A methionine sits at the centre of this site on the phage gp6-like head-tail connector protein from Enterobacterales, offering a binder both a flexible nonpolar side chain to lean on and a stretch of backbone to hydrogen-bond with. Around it lies a largely helical, hydrophobic surface bordered by polar and acidic groups. The binder is a helical miniprotein of 76 residues.

Target sequence: MLTKEQVKHHCNIEPDFTEDDNWIENSIKAAARYVETWTRRRLYEKADDPLYMADPDALLYGEDVEMAMLMLIAHWYTNRETVSTGSTTSALAFSTEALLQPYRIYGL

Starting binder: DGEYIRRVRRALEAALGPINGRLFLDLYLRLRAEQAEAERLARTDPAYRTEPAREERAIRREVIRNMEGVFARFLQ

Predicted starting complex, target first:
């Protein structure tokens, strides 16, 4: 799962700047929920988790999920005090969906 | 090649911003390398030919293809 340190690194936040720590932690949770909602899967960190092994709709945390979450968080961080434009929001959607699409459960 | 990658980098940064543009491109390059290595190992190593390993390669290939579609869209 993403750490505050990873988020700070990718958002160019100094490691010892802690004023946004609560926001970062909440954003990691929100990004995880976004991934779960969009893919319609429950996200797990480890392949040997008994709950993962029992869940036919499980999604294992990997590099592609991690990057989709980082992109969401970086977008939210950059735009936390401004209104995002429609073109930037659409580009984010296309790009995150490219990473997550193979995992998405579609209705039968 | 280097000119194509520079064009892609510029297009991604224009569309997604410099942070996310860089993240997306760096992941793409890493996934390409991982896919090439996994395919190489699968030719000779049974551990890389199991059903889960085959599925992982197939999913990674699909992600790579989707990412290349994003490049094509933003290079217009």
């Amino acid at each position: 799962m993403l750490t505050k340190e990873q988020v700070k690194h990718h958002c160019n936040i100094e490691p010892d700047f802690t004023e946004d720590d609560n926001w970062i932690e909440n954003s990691i949770k929100a990004a995880a929920r976004y991934v779960e909602t969009w893919t319609r899967r429950r996200l797990y960190e480890k392949a040997d988790d008994p709950l993962y092994m029992a869940d036919p709709d499980a999604l294992l945390y990997g590099e592609d999920v991690e990057m989709a979450m980082l992109m969401l968080i970086a977008h939210w961080y950059t735009n936390r005090e401004t209104v995002s434009t429609g073109s930037t929001t659409s580009a984010l959607a296309f790009s995150t969906e490219a990473l997550l699409q193979p995992y998405r459960i579609y209705g039968l | 090649d280097g000119e194509y990658i520079r064009r892609v980098r510029r297009a991604l940064e224009a569309a997604l911003g410099p942070i996310n543009g860089r993240l997306f491109l760096d992941l793409y390059l890493r996934l390409r390398a991982e896919q090439a290595e996994a395919e190489r190992l699968a030719r000779t190593d049974p551990a890389y030919r199991t059903e889960p390993a085959r599925e992982e390669r197939a999913i990674r290939r699909e992600v790579i293809r989707n990412m290349e579609g994003v490049f094509a869209r933003f290079l217009q």

Every structure here is a model, and every effect on binding comes from a calculation on the interface rather than from an experiment.

The central methionine, target M71, meets L16 from the binder's first helix and N20 and F24 from its second. Also on the second helix, L23 and L27 cover target M67, while R30 pairs with target E63. The third helix follows the target from Y103 to A91. Substitutions are always in the binder, and each variant is made from, and compared with, the running best.

The first variant changes E to R at position 56, I to R at position 59 and E to I at position 62. E56 has no steady partner, I59 rests on target Y103, and E62 on target P102. The predicted effect is positive, and this becomes the running best. R59 spans target P102 and Y103, I62 stays on P102, and R56 remains free. Elsewhere, binder I19 and N20 gain contact with target H10, the latter by a hydrogen bond. Isoleucine plausibly suits a proline ring better than glutamate does, but no substitution can be credited alone.

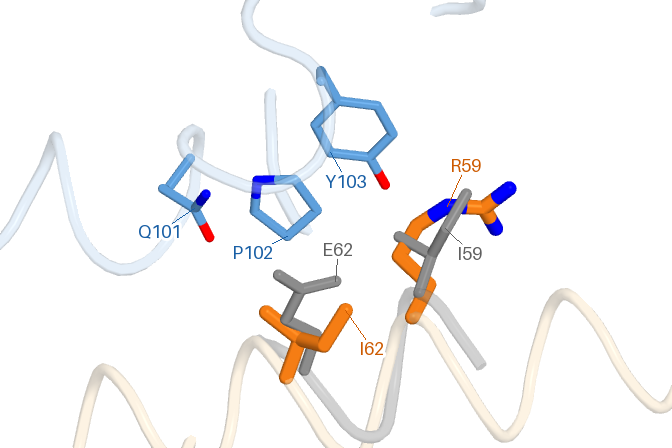
I to R at position 59 and E to I at position 62 beside target Q101, P102 and Y103, with old side chains gray, new ones orange and target residues blue. The close-ups each come from a single predicted structure, whose polar contacts are dashed; the text follows the consensus of the predictions, so the two can differ.

On the second helix, a variant combines I to V at position 19, L to F at position 23 and F to W at position 24. I19 touches target H10, L23 touches H10 and M67, and F24 lies against M71, S95 and L99. The calculation strongly disfavors the combination. F23 adds target M71 and W24 adds A98, but binder L16 loses M71. The larger rings may crowd a surface that is already filled.

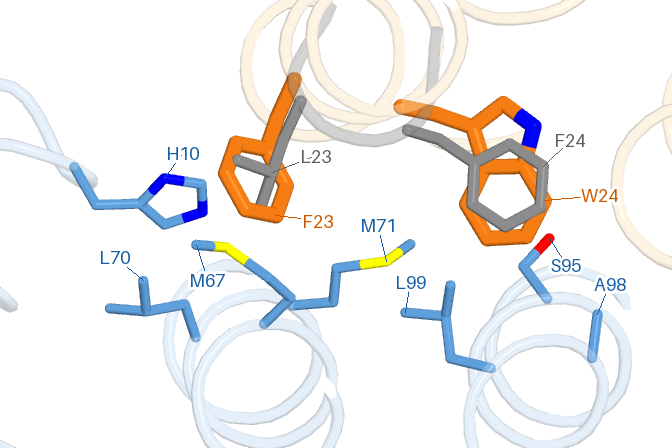
F to W at position 24 and L to F at position 23, with target H10, M67, M71, S95, A98 and L99.

L to M at position 16 comes with R to S at position 59 and V to Y at position 70. On the target, L16 contacts M71, A91 and S95, R59 contacts P102 and Y103, and V70 contacts F94. By the model, this variant is much less likely to bind. It cannot be placed reliably on the target, so there are no new contacts to interpret.

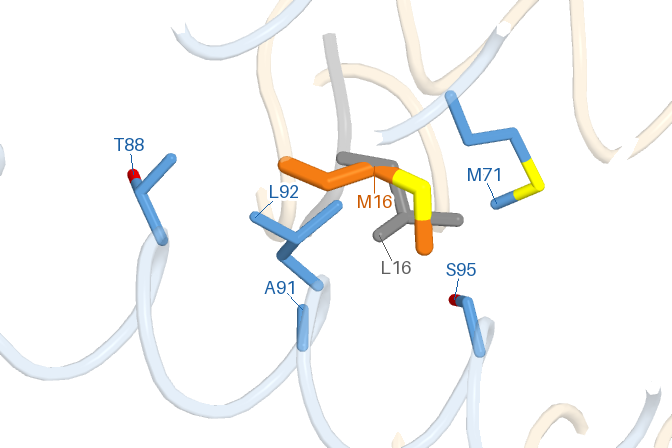
L to M at position 16, near target M71, A91 and S95.

A single substitution, V to S at position 70, replaces the valine that leans on target F94. It comes out behind in the prediction. Serine only grazes target F94, S95 and A98, which suggests that it is too small and polar to replace valine's packing against the ring.

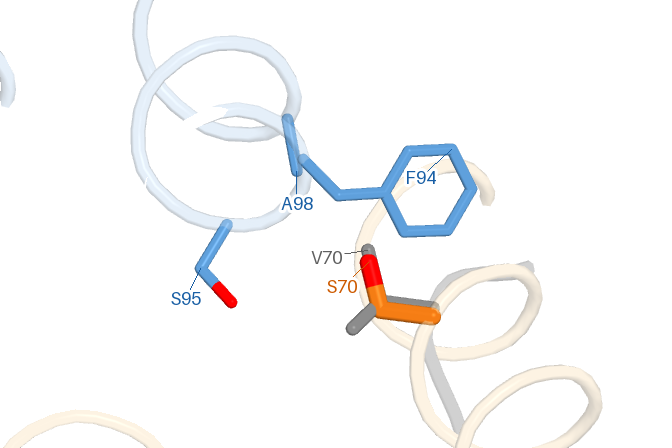
V to S at position 70, with target F94, S95 and A98.

Another variant makes F to N at position 24, N to W at position 66 and V to N at position 70. F24 covers target M71, S95 and L99, and V70 meets F94. N66 rests on target A98 and hydrogen-bonds to its backbone and to Q101. The set is predicted to be highly deleterious. No dependable complex emerges, and either lost hydrophobic packing or lost hydrogen bonds could be responsible.

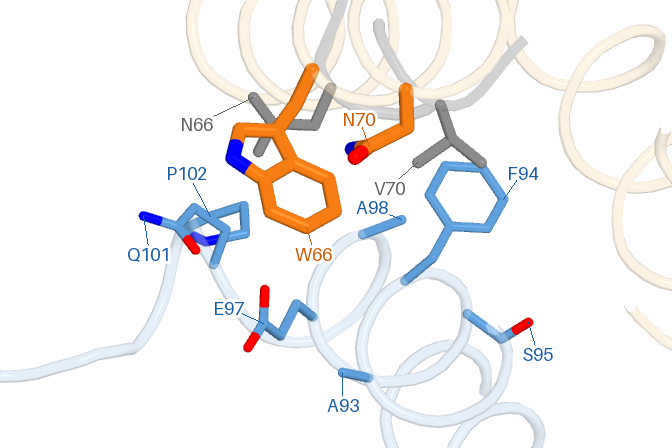
N to W at position 66 and V to N at position 70, around target F94, S95, A98 and Q101.

N to E at position 66 puts a carboxylate in place of the amide that bonds to target Q101 and the A98 backbone. The predicted effect is strongly negative. Glutamate touches both residues but bonds to neither. Binder L27 also loses target E63 and L99, and binder R59 loses P102. A likely cause is that a carboxylate cannot donate a hydrogen bond to a backbone carbonyl as an amide can.

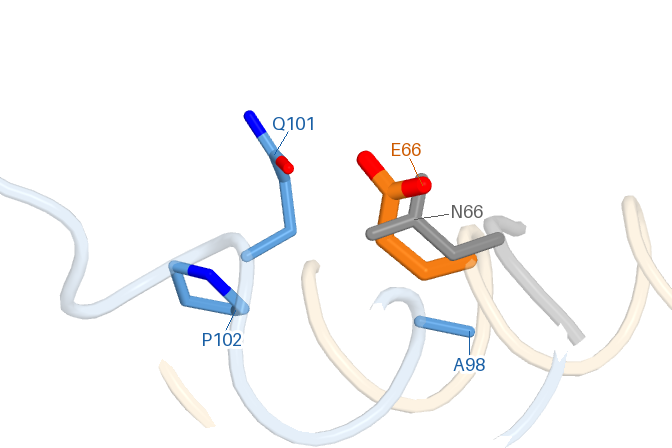
N to E at position 66, beside target A98, Q101 and P102.

R to M at position 73 alters a side chain lying against target F94. The calculation disfavors it. Methionine keeps that contact, while binder R59 slips off target P102. Arginine's flat, charged tip may suit an aromatic ring better, although the contacts do not establish this.

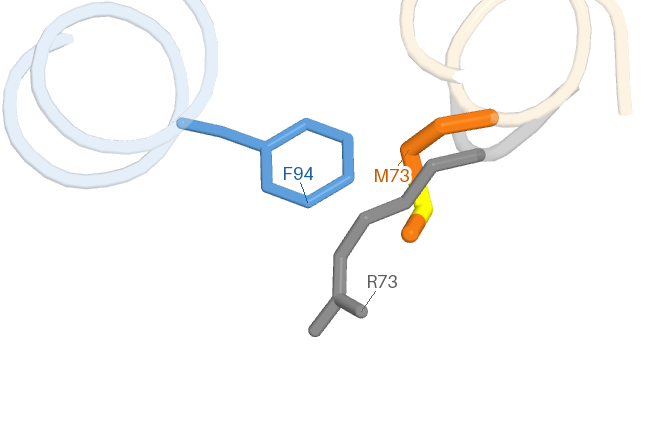
R to M at position 73, next to target F94.

Three substitutions are then made together: L to I at position 27, R to K at position 30 and F to Y at position 74. L27 touches target E63, M67 and L99, R30 forms a salt bridge with E63, and F74 sits on A91. The variant is predicted to be about neutral, and the running best stands. K30 keeps the salt bridge, I27 gives up target E63, and Y74 adds F94, while binder F24 trades target L99 for A98. Each side chain keeps its general character, and small gains and losses may cancel.

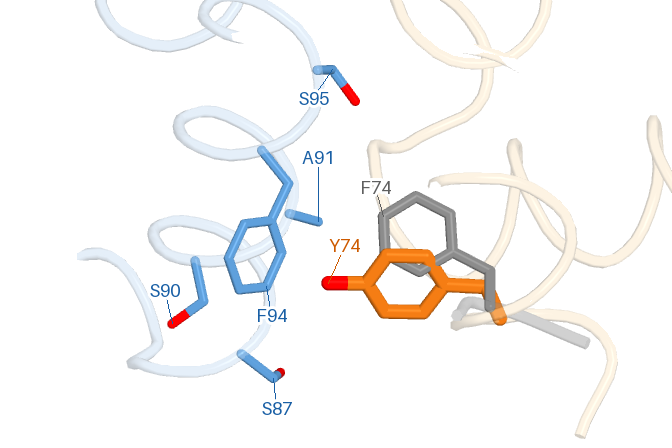
F to Y at position 74, with target S90, A91 and F94.

V to K at position 70 exchanges the valine beside target F94 for a long, charged side chain. This variant falls far behind in the prediction. The model finds no convincing arrangement of the two proteins. Taken with the serine result, this suggests a preference here for a compact nonpolar group.

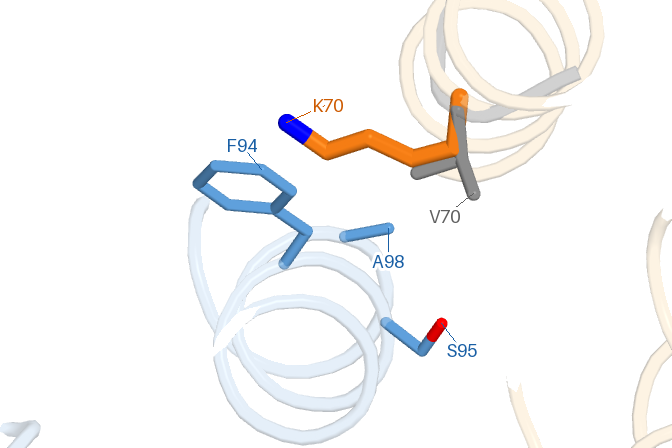
V to K at position 70, near target F94, S95 and A98.

The same exchange, V to K at position 63, affects a contact with target L99 and P102. It is strongly disfavored by the calculation. Lysine leaves both partners to form a salt bridge with target D64, and binder R59 and I62 lose P102 as well. The new ion pair apparently cannot repay the loss of packing around the proline.

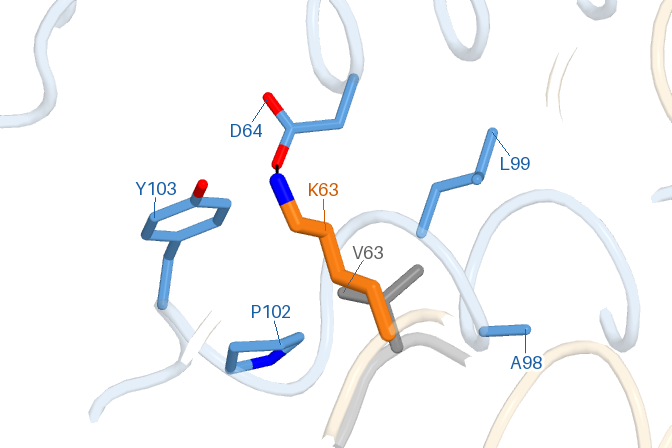
V to K at position 63, among target D64, L99, P102 and Y103.

With N to R at position 66, arginine replaces the hydrogen-bond partner of target A98 and Q101. The model makes binding much less likely. R66 lies against both without bonding, binder R59 loses target P102, and binder V63 loses L99. Arginine is rich in donors, so the length and geometry of the side chain seem to matter too.

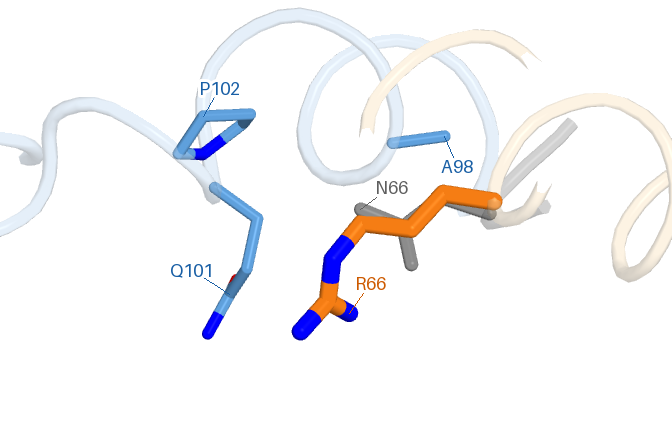
N to R at position 66, with target A98, Q101 and P102.

R to W at position 59 changes the residue spanning target P102 and Y103. The predicted effect is negative. Tryptophan retains both contacts, reaches target D64, and hydrogen-bonds to D64 and Y103. These richer contacts do not explain the result, though losing a positive charge near the target's acidic residues might contribute.

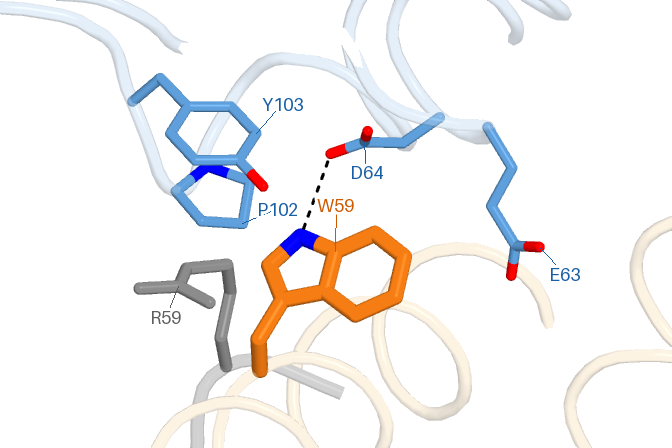
R to W at position 59, beside target E63, D64, P102 and Y103.

F to Y at position 24 is joined by V to Y at position 63 and V to I at position 70. Among target residues, F24 meets M71, S95 and L99, V63 meets L99 and P102, and V70 meets F94. Together they are predicted to be severely deleterious. The placement of the binder becomes uncertain. Two tyrosines may bring too much bulk and polarity around target L99, but their effects are not isolated.

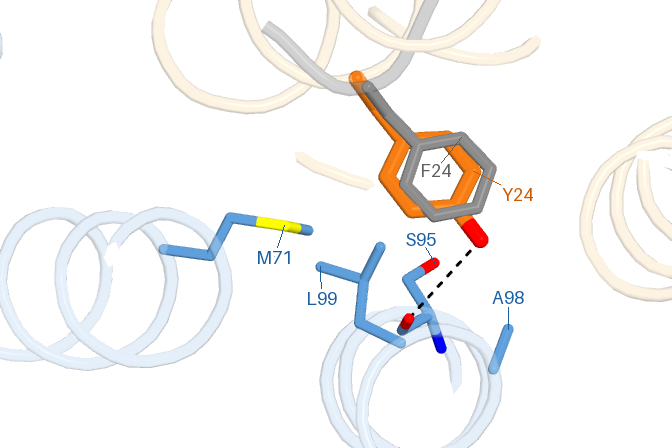
F to Y at position 24, with target M71, S95, A98 and L99.

N to W at position 66 now appears alone, at the asparagine linked to target Q101 and the A98 backbone. It comes out far behind in the prediction. The indole touches both residues without the hydrogen bonds, and binder L27 and R59 lose the same contacts as with glutamate. Acidic, basic and aromatic replacements thus behave alike, pointing to a close fit for the short amide.

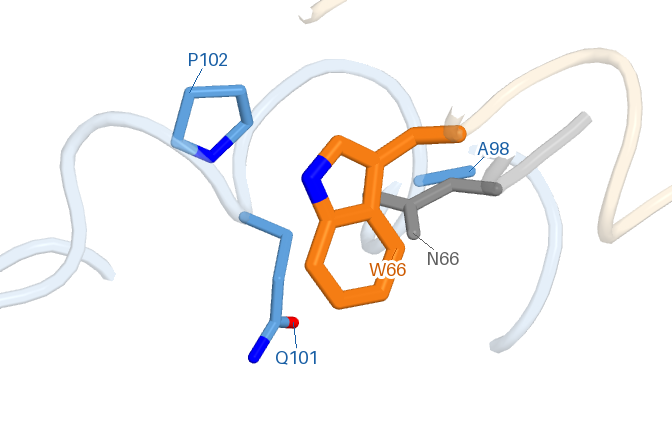
N to W at position 66, near target A98, Q101 and P102.

Along the third helix, a variant carries N to Y at position 66, R to V at position 73 and F to R at position 74. N66 bonds to target A98 and Q101, R73 lies on F94, and F74 on A91. The predicted effect is large and negative. No trustworthy bound structure results. Losing N66 could be enough, given the single substitutions there, so little can be concluded about position 74.

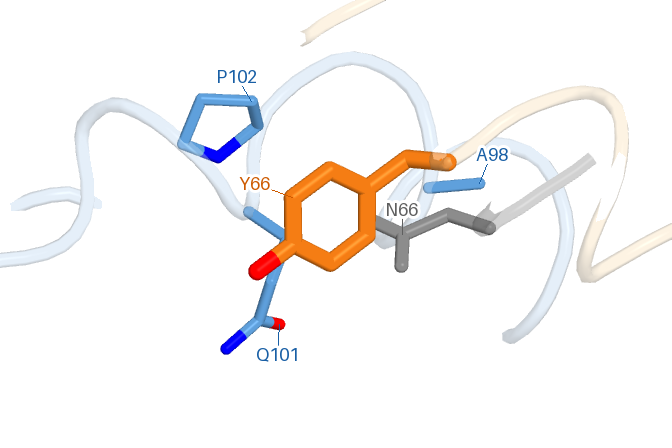
N to Y at position 66, beside target A98, Q101 and P102.

I to A at position 19 shortens a side chain that rests against target H10. The calculation strongly favors it, and the variant becomes the running best. Alanine hardly reaches H10, but binder L23 gains contact with target L70 and M71. Removing bulk probably lets the second helix settle more snugly. The earlier valine at this position came with two enlarged neighbours, which may have masked any benefit.

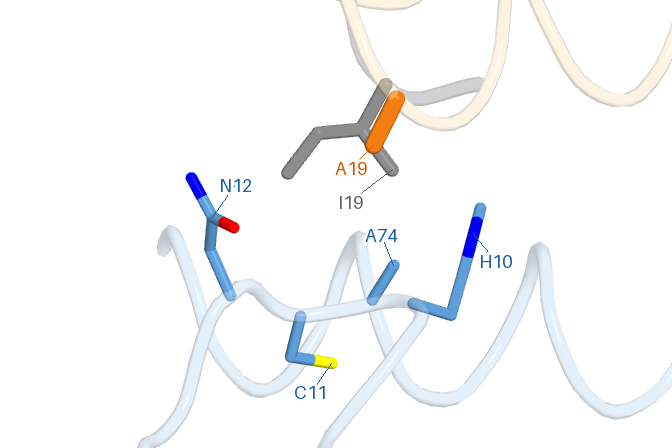
I to A at position 19, with target H10, C11, N12 and A74.

On this background come R to K at position 30, R to H at position 59 and M to E at position 67. R30 pairs with target E63, and R59 covers P102 and Y103, here with a hydrogen bond to Y103. The binder's own M67 touches target L99. This variant is far less likely to bind, by the model. Its position on the target is unresolved. Since K30 appeared in a neutral combination, suspicion falls on the charge placed beside target L99 or on the loss of R59.

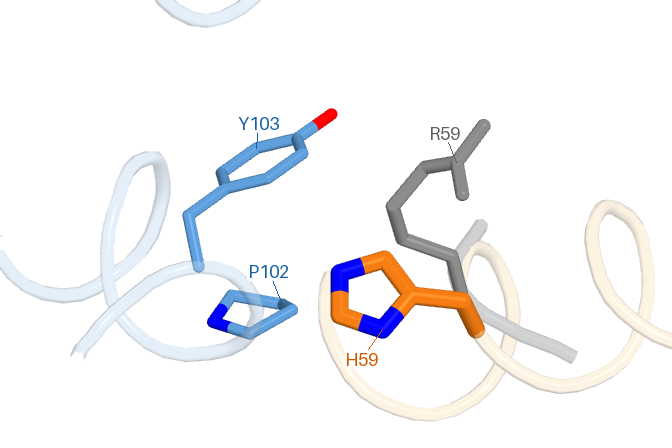
R to H at position 59 near target P102 and Y103, with the variant laid onto the earlier design's pose.

L to Y at position 27 replaces the leucine touching target E63, M67 and L99. The substitution is predicted to be beneficial and is carried into the running best. Tyrosine keeps those partners and adds target D64, hydrogen-bonding to its side chain and backbone, although binder L23 loses target M71. It seems well matched to this boundary, with a ring for the hydrophobic surface and a hydroxyl for the acidic rim.

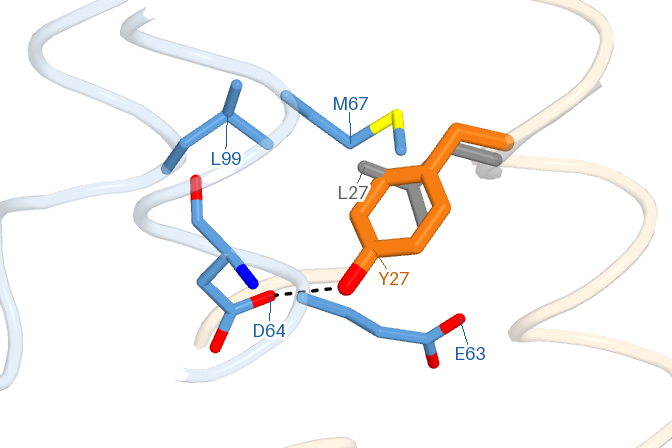
L to Y at position 27, among target E63, D64, M67 and L99.

The best design overall carries A19, Y27, R56, R59 and I62. It comes out far ahead of the starting binder in the prediction, and its interface is modelled with confidence.

Final binder: DGEYIRRVRRALEAALGPANGRLFLDYYLRLRAEQAEAERLARTDPAYRTEPARERRARRRIVIRNMEGVFARFLQ

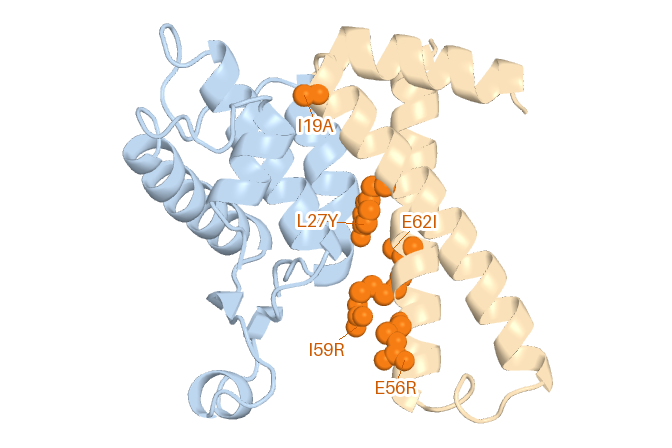
The whole final complex, with the target pale blue, the binder pale orange and the side chains that differ from the start as orange spheres.

The predictions favor a binder that covers the target's nonpolar surface with closely fitted side chains. Binder L16, L23 and F24 lie over the region around target M67 and M71, while binder I62, V63 and M67 cover the patch formed by target L99 and P102. Near target F94 and A91, the model prefers valine to serine or lysine at position 70 and arginine to methionine at 73, with an aromatic ring retained at 74. Position 19, facing target H10, does best small.

The favored polar contacts are specific. Binder N66 bonds to target Q101 and the A98 backbone, Y27 to D64, and N20, which is never varied, to H10 and the M71 backbone. A positive residue at position 30 pairs with target E63, and arginine is preferred to tryptophan at 59. The calculations argue against replacing N66 or putting lysine at 63 or 70, and, less directly, against enlarging positions 23 and 24 together. An added salt bridge or hydrogen bond is not enough by itself: on this target, the model favors preserving the hydrophobic fit and extending polar groups from it to the rim.